A mostly helical surface that mixes acidic side chains with small nonpolar ones poses an awkward problem: a binder has to cover the greasy parts without stranding the charges beside them. Here that surface belongs to a hemerythrin domain-containing protein from Streptosporangiaceae bacterium NEAU-GS5, and the binder is a nanobody. Every structure and binding effect below comes from computation, not measurement.

Target sequence: MIDFTMMYAVHAAFRRDLRLLAHHLDEARWDMFTRQLLVHHQAEDASLWPVVRERLGGDARGLAILADMEAEHALIDPLLEARDVVKLAEALNAHLDHEEREALPLIDSVLTEQEWARFAAGTRERQGGVNEDVKAFLAWLLEDAPGDLRERVFAFLPPQARQILAS

Starting nanobody: QVQLVESGGRLVQTGGSLRLSCAASGDTSRIIASGWFRQAPGKEREFVAAINSGGSTTYYADSVAGRFTISRDNAKNTVALQMNSLKPEDTAIYYCAAIGGYSSGYREMYWGQGTQVTVSS

A model of the two together, with the target as the first chain:
Amino acid sequence: MIDFTMMYAVHAAFRRDLRLLAHHLDEARWDMFTRQLLVHHQAEDASLWPVVRERLGGDARGLAILADMEAEHALIDPLLEARDVVKLAEALNAHLDHEEREALPLIDSVLTEQEWARFAAGTRERQGGVNEDVKAFLAWLLEDAPGDLRERVFAFLPPQARQILAS
Amino acid sequence: QVQLVESGGRLVQTGGSLRLSCAASGDTSRIIASGWFRQAPGKEREFVAAINSGGSTTYYADSVAGRFTISRDNAKNTVALQMNSLKPEDTAIYYCAAIGGYSSGYREMYWGQGTQVTVSS
Repeated sequence: MIDFTMMYAVHAAFRRDLRLLAHHLDEARWDMFTRQLLVHHQAEDASLWPVVRERLGGDARGLAILADMEAEHALIDPLLEARDVVKLAEALNAHLDHEEREALPLIDSVLTEQEWARFAAGTRERQGGVNEDVKAFLAWLLEDAPGDLRERVFAFLPPQARQILAS
Repeated sequence: QVQLVESGGRLVQTGGSLRLSCAASGDTSRIIASGWFRQAPGKEREFVAAINSGGSTTYYADSVAGRFTISRDNAKNTVALQMNSLKPEDTAIYYCAAIGGYSSGYREMYWGQGTQVTVSS
């Protein structure tokens, strides 16, 4: 069983930011949200879906789910460029729901925990490898997070990341 | 390379209907989604509608939902936009877009030259 704690935490942060941006389009929040969303989608399209696709073989239903994920990402990018927060929220919330409902179970059915860990490591590298980037990501991720989510994320993190978060 | 050619833009009256078509040629296997965007004078280009390459999933901007319908014919490599109940605010140049994967950190996008739609009051 793959531990999707970080995936759900990132999705919760996106949903949080969509709500806040719809209320007031703060430029700093927009910039961080956009950076994190693009890193997230680019990592999936470049590093996750190709491995999952390879493991699926000729499973037509699984391949259609992956095609939907890539197409949904492709449609979100123009909405980010246009800064259309209302339409972006509708499209991105629907995409996150679809991914959680269908793509995450698919991933769990065909990837090993080691393959998942490689994807997660690659995603961290896309965010920048220095402590400042990690600290900024974790601060963004955990902003206003419920206590139980904070505890699960903290327990999931490797010791180096825990030290960065505590400093 | 992917090449896109739009057709069907013209002058219509408010409440009228119009069908735009976009023919894709070249390496069409790279296309994972197709869409229509529009740009009115003095405004930024905005999303109108999109469809995945399989045809099963469609998305619409709120301003056109219920009035416009996107469809595709994969055998002919065409994407169409049926526009009903047209309003003056629908006046714009309409661009067909083909959307690919990421290449070197960039979204592969292919654009047609655009077709003018004018809706008179």

Residues are numbered sequentially along each chain, without an antibody scheme. Each round makes replacements in the parent sequence, the best design so far.

## Round 1: A50I, I99Y, R107W

The starting nanobody has no reliable pose, so the contacts of its Ala50 (CDR2), Ile99 and Arg107 (CDR3) are unknown. With A50I, I99Y and R107W together, does predicted binding drop?

Yes, it drops. The variant cannot be placed reliably either, so the comparison is uncertain and no single replacement can be blamed.

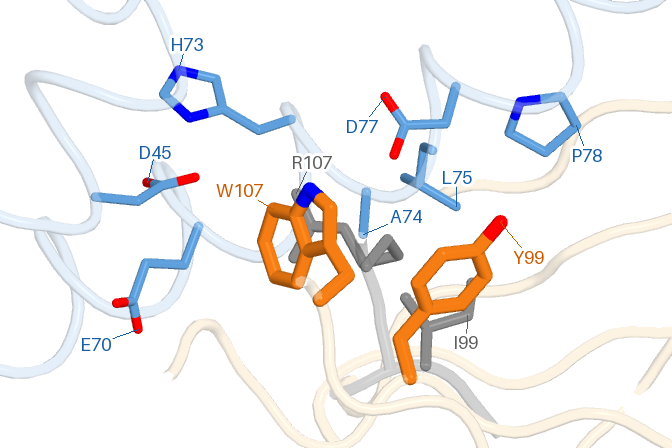
R107W and I99Y near target Asp45, Ala74, Asp77 and Pro78, with old side chains gray, new ones orange and target residues blue. Only one of the repeated predictions is pictured each time, with dashes for its possible hydrogen bonds; the description keeps to bonds found in a majority of the models.

## Round 2: G105S

Does G105S, which adds a small polar side chain to CDR3, weaken or strengthen predicted binding?

It weakens it, though with both poses uncertain, contacts offer no explanation. The starting sequence remains the parent.

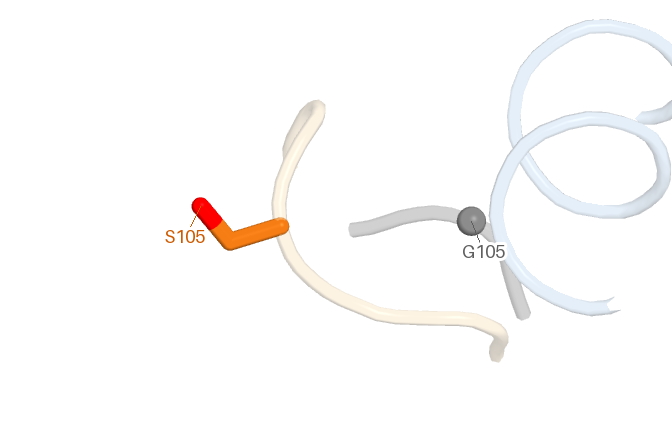
G105S, with the old binder laid onto the new pose and no target residue close enough to draw.

## Round 3: T57I

Thr57 in CDR2 likewise has no known partner. Is T57I a predicted downgrade from the parent sequence?

No, it is a large upgrade and becomes the parent. A credible pose appears, with Ile57 against the target's Glu72 and Leu75. Trading a hydroxyl for hydrocarbon probably suits both the leucine and the nonpolar stem of the glutamate.

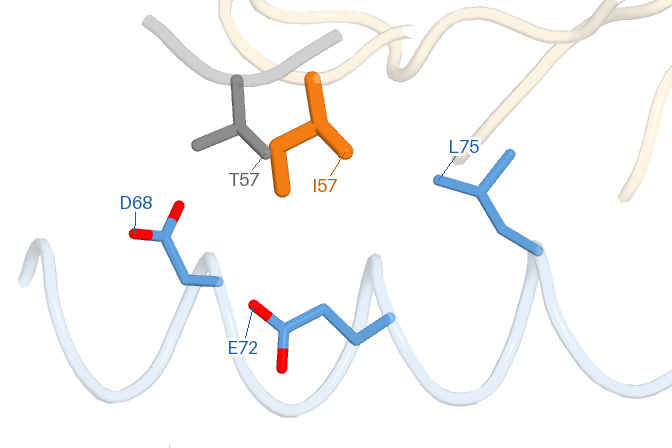
T57I beside target Asp68, Glu72 and Leu75.

## Round 4: N52I, I57L, Y106L

In CDR2, Asn52 grazes target Ala71 and Leu75, and Ile57 meets Glu72 and Leu75; Tyr106 in CDR3 has no consistent partner. Would N52I, I57L and Y106L change predicted binding?

Yes, it becomes much weaker, and the pose is no longer reliable. Shape may matter as much as greasiness near Leu75, but the three effects cannot be separated.

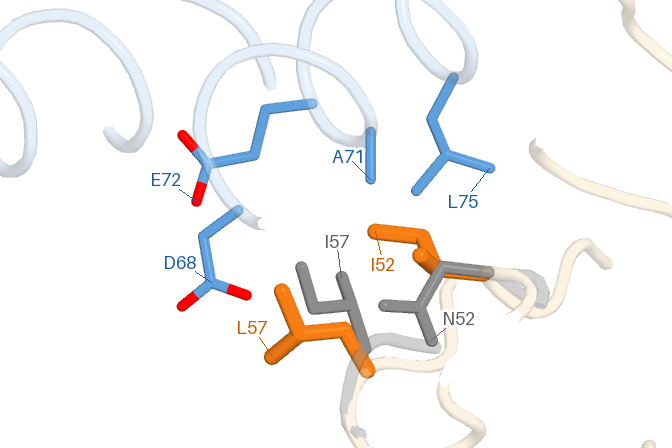
N52I and I57L laid onto the earlier design's pose, near target Ala71, Glu72 and Leu75.

## Round 5: I32L, S53V, S104G

Ile32 in CDR1 rests against target Glu70, Ala71 and Ala74, while Ser53 (CDR2) and Ser104 (CDR3) make no lasting contact. Do I32L, S53V and S104G tighten or loosen the modelled complex?

They tighten it, and all three carry forward. Leu32 keeps only Ala74, the other two still lack partners, and the binder's Asn52 settles against Leu75. A better-seated CDR2 could be the reason, though the credit belongs to the group.

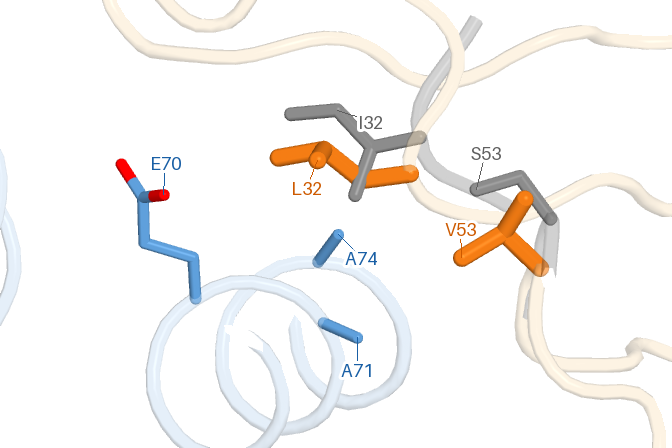
I32L and S53V, with target Glu70, Ala71 and Ala74.

## Round 6: A33K

Ala33 in CDR1 nestles against target Ala74 and Leu75. Would A33K strengthen the predicted grip?

No, it weakens it sharply, leaving no trustworthy pose. A spot that fits a methyl group probably has little room for lysine, and its nonpolar walls would not compensate a charge.

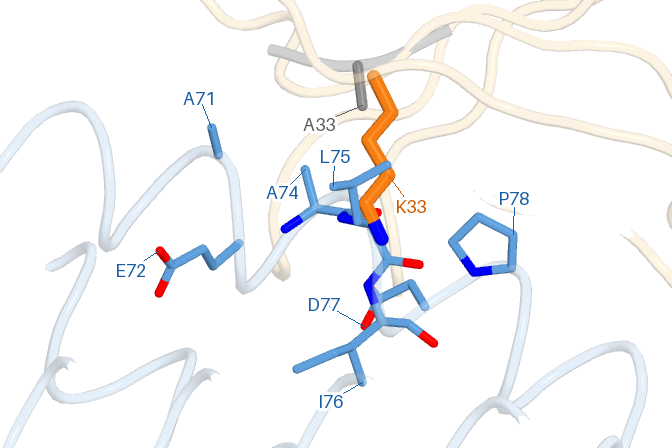
A33K laid onto the earlier design's pose, near target Ala74, Leu75 and Asp77.

## Round 7: R107N

The binder's Arg107 forms a salt bridge with target Asp77, hydrogen-bonds to the His73 backbone and lies along Ala74 and Asp77. Does predicted binding fall with R107N?

Yes, it falls. Asn107 manages only a hydrogen bond to Asp77. Elsewhere a few contacts form, while the binder's Tyr102 leaves target His41, Gln42 and Asp45. Arginine's charge and reach are the likely losses.

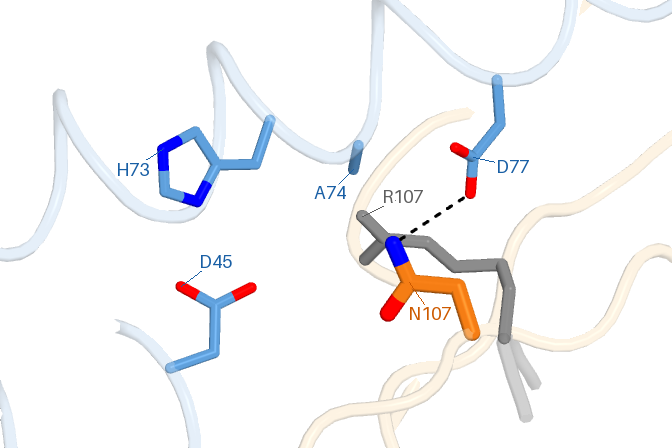
R107N with target Asp45, His73, Ala74 and Asp77.

## Round 8: Y59L

Tyr59 in CDR2 spans target Leu75, Glu90 and Ala91. Does Y59L weaken or strengthen the computed interaction?

Neither; it is about steady, and the parent keeps tyrosine. Leu59 reaches only Ala91, suggesting that the ring's other contacts add little here.

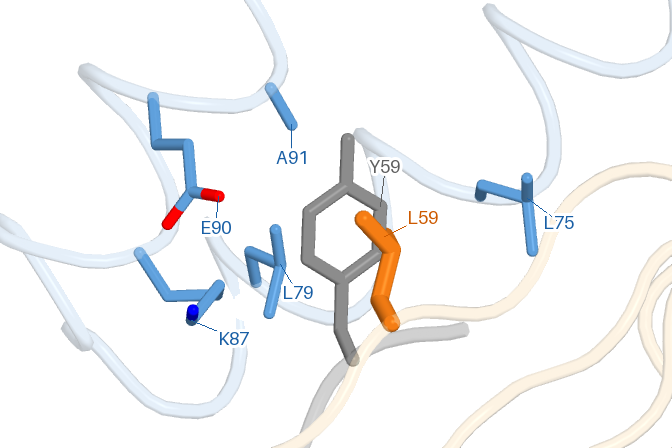
Y59L among target Leu75, Glu90 and Ala91.

## Round 9: I99L

The binder's Ile99 sits against target Ala74 and Pro78. Should I99L count as a predicted downgrade?

Yes, it is a downgrade. Leu99 holds Pro78 but loses Ala74. The two side chains are isomers, so the fit probably depends on isoleucine branching closer to the backbone.

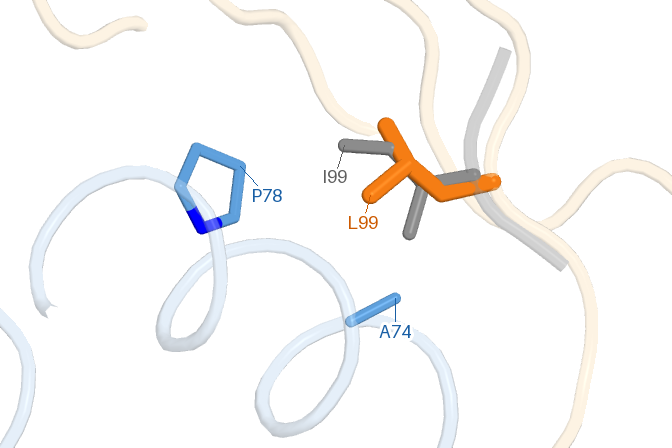
I99L beside target Ala74 and Pro78.

## Round 10: G105Y

The backbone of the binder's Gly105 hydrogen-bonds to target Gln42. Would G105Y make the nanobody bind any differently in the model?

No, essentially no differently, and glycine stays. Tyr105 leans on target Gln42 and Arg126, but its backbone bond goes, as does a hydrogen bond from the binder's Tyr102 to Asp77. Gains and losses may simply cancel.

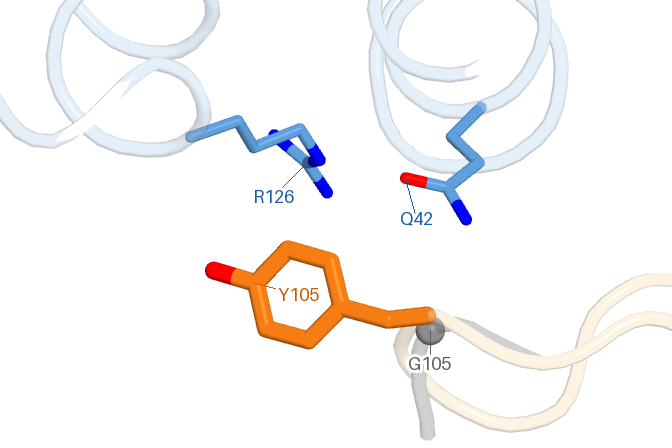
G105Y with target Gln42 and Arg126.

## Round 11: G100K

Gly100 in CDR3 only brushes target Ala74. Does G100K tighten or loosen the modelled complex?

It tightens it greatly and joins the parent sequence. Yet Lys100 has no stable partner on the target. Instead, the binder's Arg30 gains a salt bridge to Glu70, Phe37 reaches Glu81 and Ile99 adds Asp77, while Tyr102 leaves His41, Gln42 and Asp45.

The benefit is probably indirect. Replacing glycine may restrict the loop's conformation, and a positive charge may complement the acidic surface.

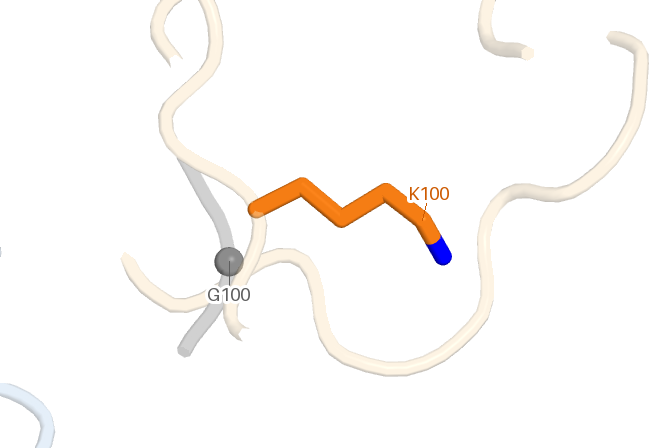
G100K, with no target residue close enough to draw.

## Round 12: N52L, I99L, Y106G

The binder's Asn52 touches target Leu75, Ile99 covers Ala74, Asp77 and Pro78, and Tyr106 now meets Gln42. Would N52L, I99L and Y106G strengthen the predicted grip?

No, they weaken it greatly, and the pose shifts. Leu52 moves to Asp68, Ala71 and Glu72, Leu99 only skims Ala74, and Gly106 has no partner. The binder's Leu32 and Ala33 both lose Ala74, and its Arg30 approaches the like-charged target Arg53. I99L plausibly contributes, given round 9, but the others may too.

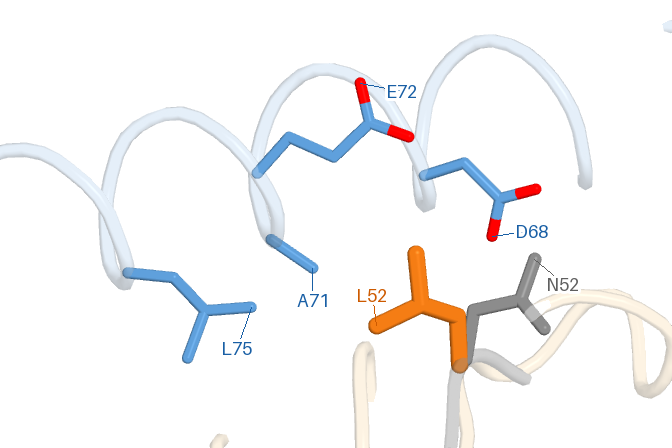
N52L near target Asp68, Ala71, Glu72 and Leu75, with the old binder laid onto the new pose.

## Round 13: M109N

Met109 in CDR3 stretches across target Asp77, Pro78 and Glu81. Does predicted binding drop with M109N?

Yes, steeply. Asn109 scarcely reaches Glu81, and the binder's Phe37, Tyr59 and Ile99 each lose a contact. Methionine's long nonpolar chain seems to fill a space that a short amide cannot.

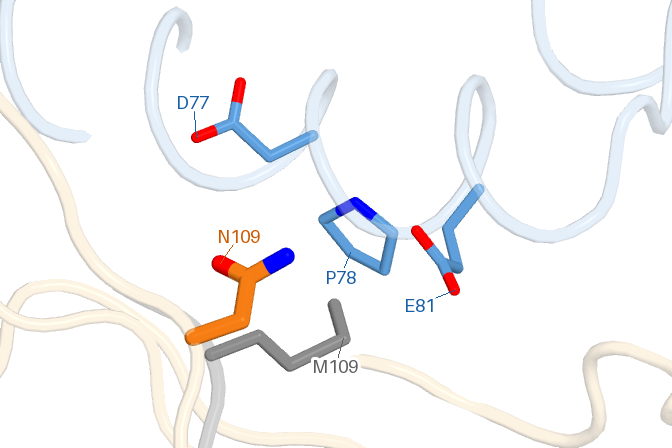
M109N beside target Asp77, Pro78 and Glu81.

## Round 14: A33V, I51F, I99Y

The binder's Ala33 and Ile99 share target Ala74 and together reach Leu75, Asp77 and Pro78, while Ile51 in CDR2 grazes Leu75. Do A33V, I51F and I99Y weaken or strengthen predicted binding?

They weaken it severely, and no dependable pose remains. All three add bulk, so crowding is a reasonable guess, with no single culprit identifiable.

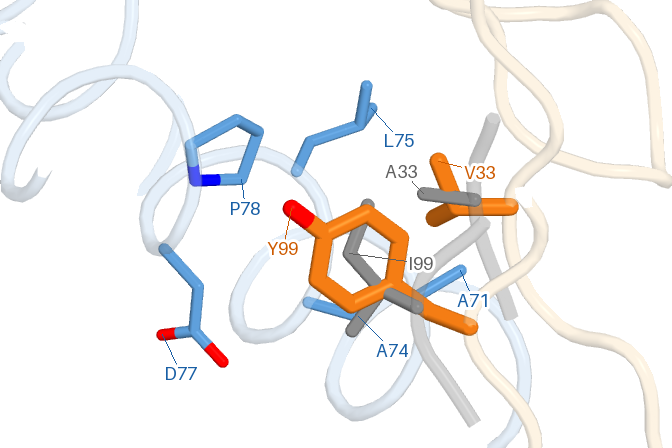
I99Y and A33V near target Ala74, Leu75, Asp77 and Pro78.

## Round 15: G105Y

With Lys100 in the parent, the binder's Gly105 lightly contacts target Gln42, Asp45 and Ala46. Is G105Y a predicted downgrade in this setting?

Yes, a large one. Tyr105 presses against all three, but the binder's Tyr106 loses Gln42 and Ile57 loses Glu72. This replacement was neutral in round 10, and the two parents differ only by G100K, which may have seated the loop where a ring displaces other contacts.

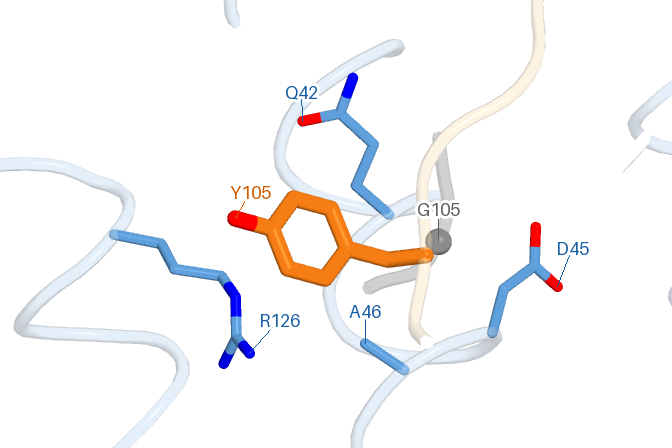
G105Y with target Gln42, Asp45, Ala46 and Arg126.

## What the predictions favor

The best design comes from round 11 and carries I32L, S53V, T57I, G100K and S104G. It has a confidently modelled interface and is predicted to bind far better than the start.

Final nanobody: QVQLVESGGRLVQTGGSLRLSCAASGDTSRILASGWFRQAPGKEREFVAAINVGGSITYYADSVAGRFTISRDNAKNTVALQMNSLKPEDTAIYYCAAIKGYSGGYREMYWGQGTQVTVSS

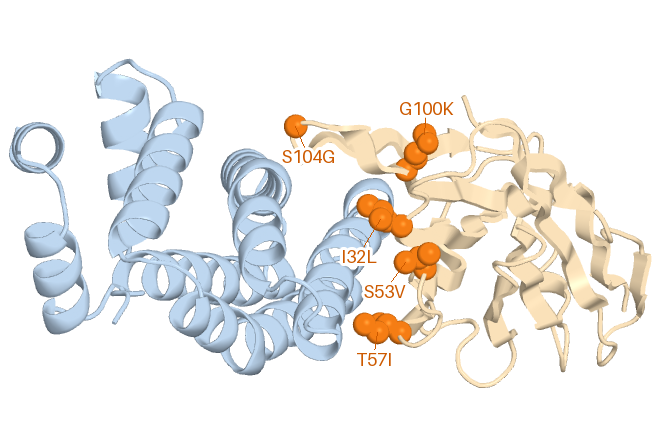
The whole final complex, target pale blue and binder pale orange, with side chains that differ from the start as orange spheres.

The predictions favor closely fitted nonpolar side chains over target Ala74, Leu75 and Pro78: a small alanine at binder position 33, isoleucines at 57 and 99, and a long methionine at 109. Leu32 and framework Phe37, Phe47 and Trp111 extend that cover, although the framework residues go untested. Position 59 tolerates tyrosine or leucine.

Around this core, the models pair charges: binder Arg107 with target Asp45 and Asp77, Arg30 with Glu70, and Asp62 with Lys87. They also favor lysine at binder position 100, despite its lack of a direct partner, and glycine at 105.

They argue against lysine at 33, leucine at 99, asparagine at 107 or 109, tyrosine at 105 once Lys100 is present, and enlarging several core side chains at once. A replacement that adds contacts of its own can still cost more elsewhere.